Our target is a CdiI immunity protein domain-containing protein from Nonomuraea.

Here is its sequence: MGAIGSMSDRDLQTIKECLHAAVDGPFFPDWEFQTLMGFSREEVSAIAQAWPHTDDPGEQDDAVNNVLNMLLGYPHGQWSSWPEYSSATPQDIARLLARWRGDDGFDSTPEGTFDRLR

And here is the starting nanobody, numbered sequentially along its chain: QVQLVESGGGLVQAGGSLRLSCAVSGRTRGIFALGWFRQAPGKEREFVATIFWGGGSTLYADSVKGRFTISRDTAKNMVFLQMNSLKIEDTALYYCAVIYNVIFIDPNYEESVDYWGQGTQVTVSS

The two are predicted to dock like this:
């Protein structure tokens, strides 16, 4: 079940920016996209275009989870291009992923894990 | 809190087959990947196989490619490791591992593991 009901308008906008960045930006090569995301680029694009609406909340949950994780954890080498897509910092994305997952109280939050990459 | 329960270990002759299972319960939301690692006596724990929860992409250590197959049942929150053509060198304690946050620059994925199971023993005899 997605956590959209608990997301602020800013959070929803940031997720939208991340979905479009994954689809349109230079972060993920076409030949590896589906292997990295579990979804094709076309599937993520459809999710991004319908956002925040979905006919399949489980699919939307997984796609958002995977996109946010891969923006942070995949060594795309393209953070210099990131401001073209969002004003959110990598730390903002990590906190957003934690909220998306309902991770308040987990020992292994995205913030702690991805902090060591800075 | 997440719980990982491995099963299916045992004694098997070289050339034989064995199937490990890992049941995942508790906080299953946000899992990115699950995997298997193993540790032989006196050695460091080593990567065996990983499966991405969304989309089902798989990765294998070179030493097991073509012999082991990782799979998942997302409806039952289960991960499996089918081990064929077993060798004496495969003898180890096999751990299920869960990853919520993938750090792709770690080729062994061990630093990405958030929680470990207790392990299940696999012993391959001649």
């Amino acid at each position: 079940m997605g956590a959209i009901g608990s997301m602020s308008d800013r959070d929803l906008q940031t997720i939208k920016e991340c979905l479009h960045a994954a689809v349109d930006g230079p972060f993920f090569p076409d030949w590896e996209f589906q292997t990295l995301m579990g979804f094709s680029r076309e599937e993520v694009s459809a999710i991004a275009q319908a956002w925040p609406h979905t006919d399949d909340p489980g699919e939307q949950d997984d796609a958002v989870n995977n996109v946010l994780n891969m923006l942070l954890g995949y060594p795309h080498g393209q953070w210099s291009s990131w401001p073209e897509y969002s004003s959110a910092t990598p730390q903002d994305i990590a906190r957003l992923l934690a909220r998306w997952r309902g991770d308040d109280g987990f020992d292994s939050t995205p913030e702690g894990t991805f902090d060591r990459l800075r | 809190q997440v719980q990982l329960v491995e099963s299916g270990g045992g004694l098997v002759q070289a050339g034989g087959s064995l199937r490990l299972s890992c049941a995942v319960s508790g906080r299953t939301r946000g899992i990115f990947a699950l995997g298997w690692f193993r540790q032989a006596p006196g050695k460091e724990r080593e990567f065996v196989a990983t499966i991405f929860w969304g989309g089902g992409s798989t990765l294998y250590a070179d030493s097991v490619k073509g012999r082991f197959t990782i799979s998942r049942d997302t409806a039952k929150n289960m991960v499996f490791l089918q081990m064929n053509s077993l060798k004496i060198e495969d003898t180890a304690l096999y751990y299920c591992a869960v990853i919520y946050n993938v750090i792709f620059i770690d080729p062994n994925y061990e630093e990405s593991v958030d929680y470990w199971g207790q392990g299940t023993q696999v012993t391959v005899s001649s």

Every structure and every effect on binding that follows is computed rather than measured.

## Mutant 1: R27W and I31Y

With R27W and I31Y, both in CDR1, the nanobody behaves in the prediction as a compromised binder. In the parent, our best design at any given point, R27 rests against target F106 and I31 grazes target N65. The mutant cannot be placed reliably, so we can't tell which aromatic ring is unwelcome.

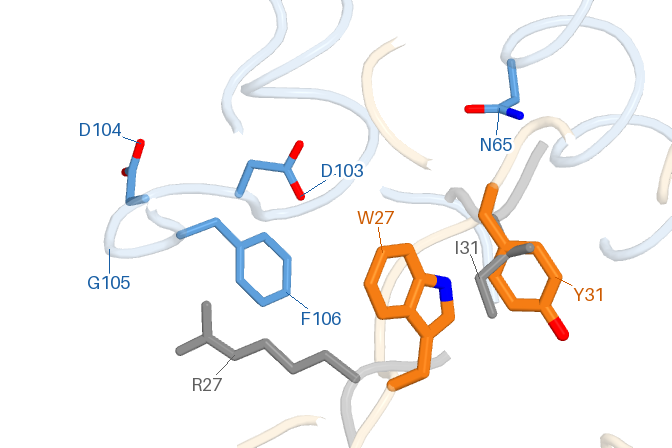
R27W and I31Y are overlaid on the parent's pose near target N65 and F106, with old side chains gray, new ones orange and target residues blue. These views use one predicted model apiece and draw its polar contacts as dashes; some don't hold up in repeat predictions, and the text doesn't count them.

## Mutant 2: G55V and I105P

Per the model, G55V in CDR2 with I105P in CDR3 probably impairs recognition. Binder G55 only brushes target G38, and binder I105 has no lasting contact. No dependable binding geometry emerges. Replacing glycine and adding proline both restrict a backbone, so loop shape may be the trouble.

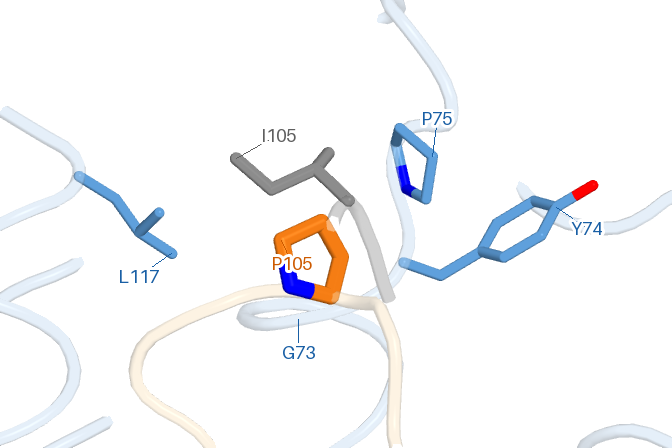
I105P is overlaid on the parent's pose beside target G73, Y74, P75 and L117.

## Mutant 3: F32L

If we put F32L into CDR1, the target is predicted to find the nanobody a tighter partner. The phenylalanine lies against helical target residues N66, N69 and M70, and leucine keeps N66 and M70. Elsewhere, binder F52 reaches target M70, and the backbones of binder G54 and Y100 gain hydrogen bonds to target N66 and N69, respectively. Binder D114 loses its bond to target S108. Perhaps the smaller side chain lets neighboring loops settle closer. We carry F32L forward.

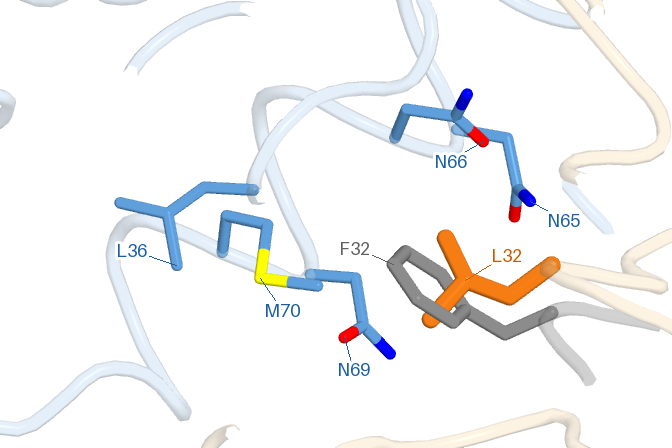
F32L is shown with target N66, N69 and M70.

## Mutant 4: F52I

The CDR2 mutant F52I behaves as an improved binder in the model. Phenylalanine spreads over target T35, L36, M37, G38 and M70, whereas isoleucine touches only G38. The shrinking contact doesn't explain the gain, though a compact hydrophobic side chain may fit more comfortably. The parent now carries F32L and F52I.

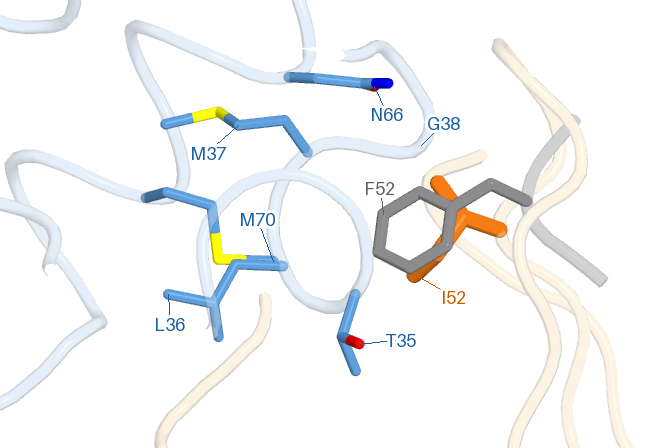
F52I is shown with target T35 through G38 and M70.

## Mutant 5: N101Q

According to the model, N101Q in CDR3 probably weakens recognition. Binder N101 hydrogen-bonds to target R101, T113 and the S108 backbone, while nestling against T113 and F114. Glutamine instead leans on target R101 and makes a backbone hydrogen bond with target R116. Binder V102 gains contact with target G73, but binder G30 loses its bond to target R101. The same amide, one carbon farther out, seems to miss its partners.

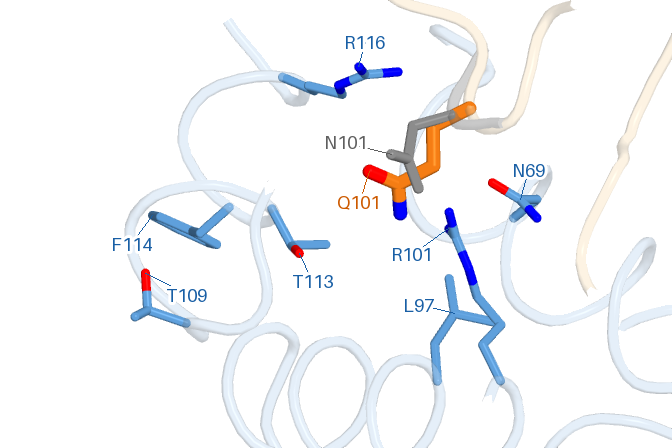
N101Q is shown with target R101, T113, F114 and R116.

## Mutant 6: G30S and S57R

Put G30S into CDR1 and S57R into CDR2, and we get a far looser predicted partner. The parent's G30 backbone hydrogen-bonds to target N65 and R101, while its S57 bonds to the target Q34 backbone and touches G38. The mutant has no trustworthy placement. Either larger side chain could disturb a close approach.

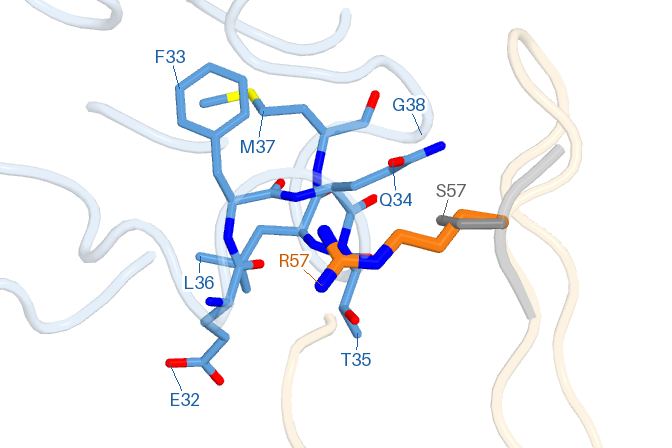
S57R is overlaid on the parent's pose near target Q34 and G38.

## Mutant 7: L32F and E111R

The mutant combining L32F in CDR1 with E111R in CDR3 comes out as an improved binder in the prediction. The restored phenylalanine regains target N69 alongside N66 and M70. Binder I52 picks up target M37, and binder S57 trades packing against target Q34 for a hydrogen bond to the G38 backbone.

Binder position 111 makes no consistent contact with either charge. The reversal might act at a distance, or phenylalanine might fit better now that binder position 52 is smaller. We can't separate these possibilities. Both changes go forward, leaving the parent with F52I and E111R relative to the start.

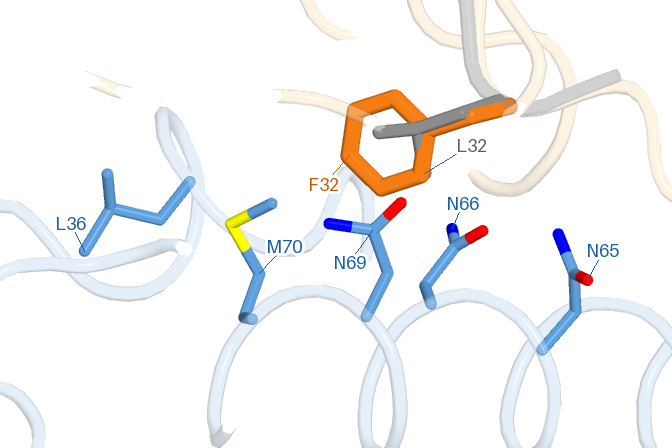
L32F is shown with target N66, N69 and M70.

## Mutant 8: F32R

Per the model, F32R probably impairs recognition severely. The ring was covering target N66, N69 and M70, and with arginine no convincing complex forms. Phenylalanine and leucine are both accommodated here, so the likely cost is burying a charge beside that methionine.

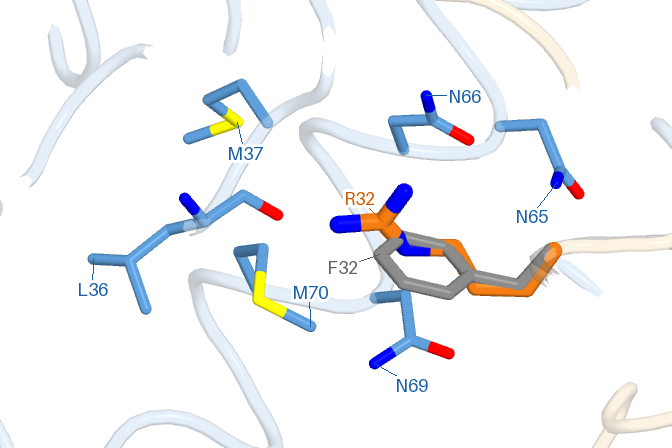
F32R is overlaid on the parent's pose against target N66, N69 and M70.

## Mutant 9: Y100W

If Y100W goes into CDR3, the target is expected to find a looser partner. This position keeps its backbone hydrogen bond to target R101 and adds another to target N69. But binder N101 loses its bond to target T113, and binder D114 lets go of target S108. The bulkier ring may be displacing the rest of the loop.

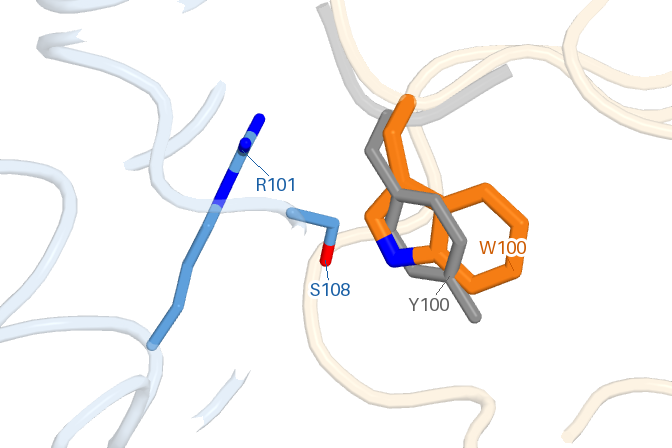
Y100W is shown with target R101 and S108.

## Mutant 10: G55S

G55S, in CDR2, behaves as a badly compromised binder in the model. The glycine only skims target G38 and F39, yet with serine the nanobody's placement becomes uncertain. Such light contacts don't explain the loss. The loop may need a backbone shape that favors glycine, which would also fit the mutant containing G55V.

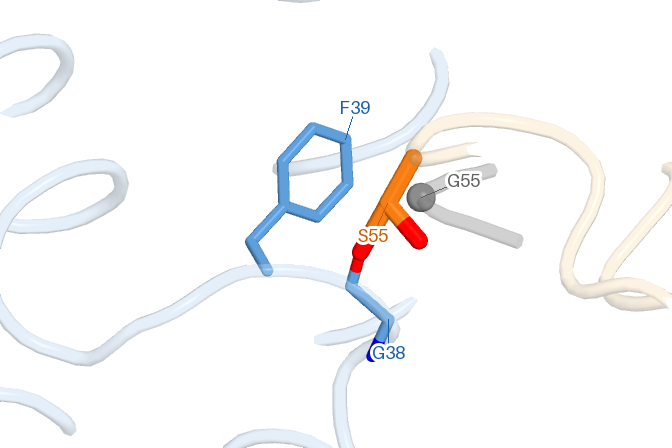
G55S is shown with target G38 and F39.

## Mutant 11: G30E and W53N

The model suggests that G30E in CDR1 with W53N in CDR2 greatly impairs recognition. In the parent, the G30 backbone bonds to target N65 and R101, while W53 scarcely reaches target D62. We have no reliable mutant complex to inspect. Glutamate might crowd that backbone contact, or the tryptophan might be supporting its own loop.

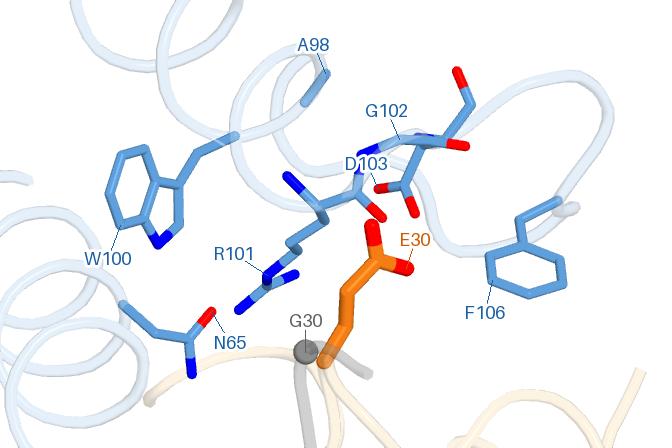
G30E is overlaid on the parent's pose near target N65 and R101.

## Mutant 12: I31L and N101I

With I31L in CDR1 and N101I in CDR3, the nanobody is predicted to be a far looser partner. At binder position 31, a backbone hydrogen bond to target N65 fades to a glancing touch. Isoleucine at 101 merely rests on target R101, without the asparagine's hydrogen bonds. Binder G30 and G54 also lose their bonds to target N65 and N66, respectively. The disruption spans the loops, and either change could contribute.

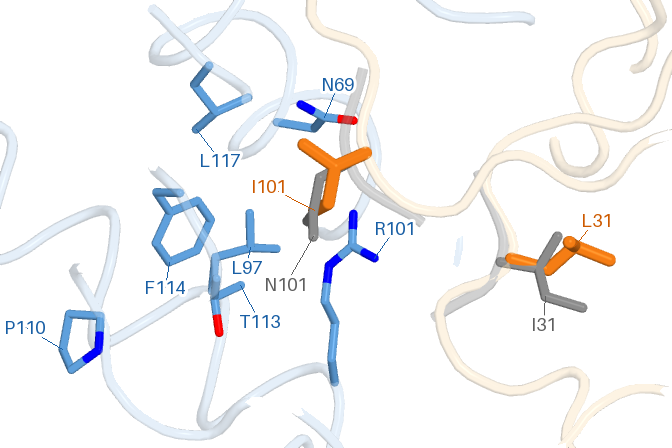
N101I and I31L are shown with target N69, R101, T113 and F114.

## Mutant 13: R27F and G55D

The mutant with R27F in CDR1 and G55D in CDR2 is modelled as a much poorer binder. In this parent, R27 forms a salt bridge with target D103, bonds to the target backbone at R101 and G102, and lies against F106. Phenylalanine cannot supply those polar interactions. But the mutant has no credible docking arrangement, and losing binder G55 might alone be enough.

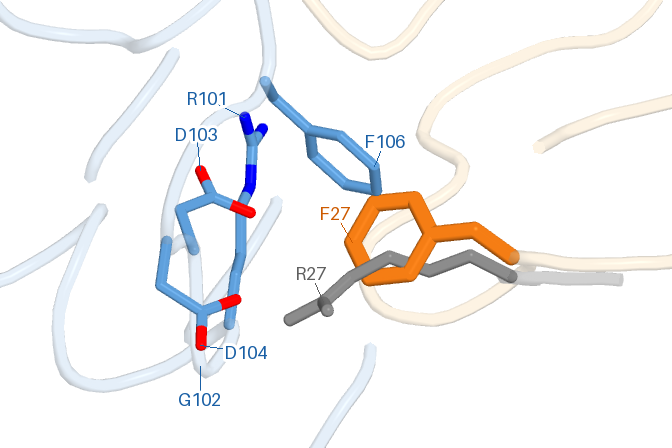
R27F is overlaid on the parent's pose near target R101, G102, D103 and F106.

## Mutant 14: N101L

Per the model, N101L probably impairs recognition. Leucine is close to asparagine in shape and still touches target T113, but its side chain cannot hydrogen-bond. Binder G30 also loses its backbone bonds to target N65 and R101. Filling this space, it seems, is not enough without the polar group.

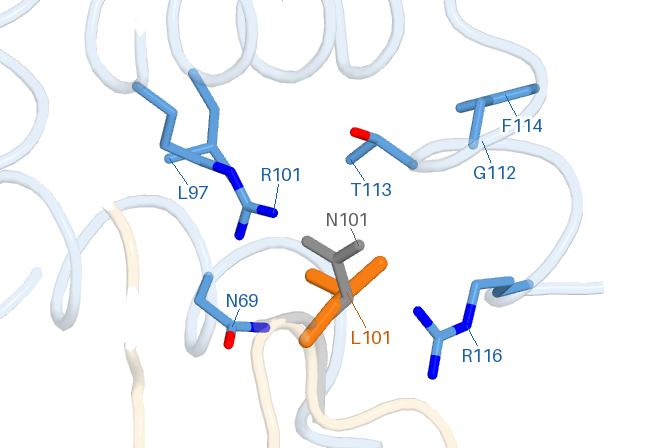
N101L is shown with target R101, T113 and F114.

## Mutant 15: G30L and Y100L

If we introduce G30L in CDR1 and Y100L in CDR3, the expected result is a far looser partner. Both parent residues bond to target R101 through their backbones, and G30 also bonds to target N65. The mutant's position is unresolved. Each replacement of binder G30 has accompanied a large loss, which suggests little room there, but none comes alone.

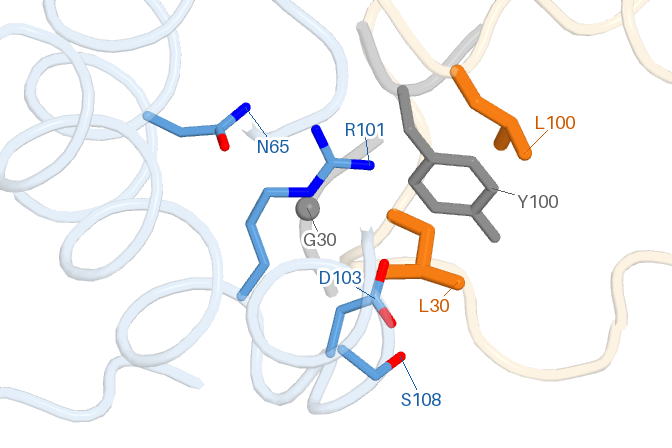
G30L and Y100L are shown with target N65, R101, D103 and S108.

## Mutant 16: N101Q

N101Q, now in the parent carrying F32 and R111, behaves as a severely compromised binder in the prediction. Glutamine lies against target N69 and gives up the bonds to target R101, S108 and T113. Binder G30 and V102 lose backbone bonds to target R101 and N69, respectively, and binder I103 leaves target L117. In both backgrounds, the extra length appears to unsettle its neighbors.

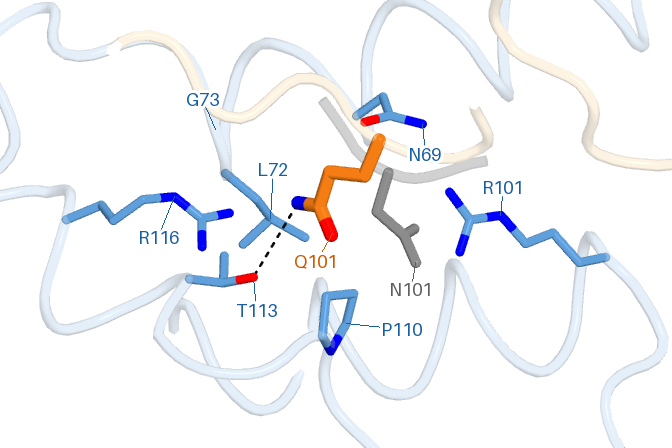
N101Q is shown with target N69, R101 and T113.

## What the target wants

The best design overall is mutant 7, which differs from the start by F52I and E111R. It is predicted to bind far better than the starting nanobody, with moderate confidence in its interface.

Here is its sequence: QVQLVESGGGLVQAGGSLRLSCAVSGRTRGIFALGWFRQAPGKEREFVATIIWGGGSTLYADSVKGRFTISRDTAKNMVFLQMNSLKIEDTALYYCAVIYNVIFIDPNYERSVDYWGQGTQVTVSS

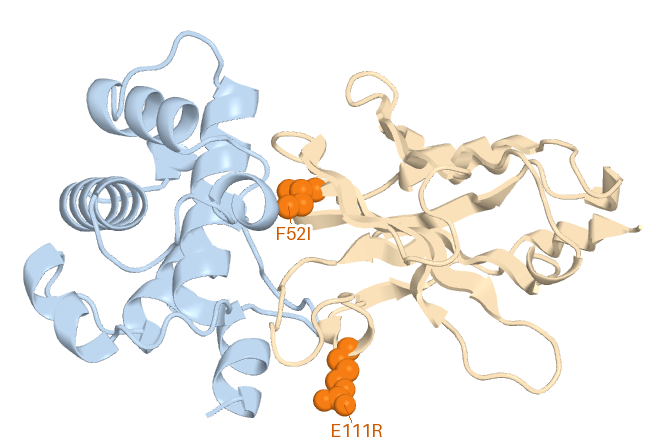
The whole final complex shows the target in pale blue and the binder in pale orange, with the F52I and E111R side chains as orange spheres.

So what do the predictions favor? At the center, they favor hydrogen bonds from the binder backbone at G30, I31, G54, Y100 and V102 to the target patch of N65, N66, N69 and R101. Binder position 101 wants asparagine's short amide, which outperforms both glutamine and leucine.

Hydrophobic packing sits alongside. Binder position 32 accepts phenylalanine or leucine against target M70, and position 52 prefers isoleucine to phenylalanine, at least alongside L32. Binder I103 meets target T113 and L117, and binder F104 covers target L36, M70, Y74 and P75, though neither is varied here. Binder R27 and R29 pair with target D103 and D61, respectively, which suggests keeping their positive charges. The contribution of binder R111 remains unresolved.

The predictions argue against arginine at binder position 32, tryptophan at 100, a longer or nonpolar side chain at 101, and replacing G55 or, less certainly, G30. As G55 shows us, a residue can matter greatly while hardly touching the target.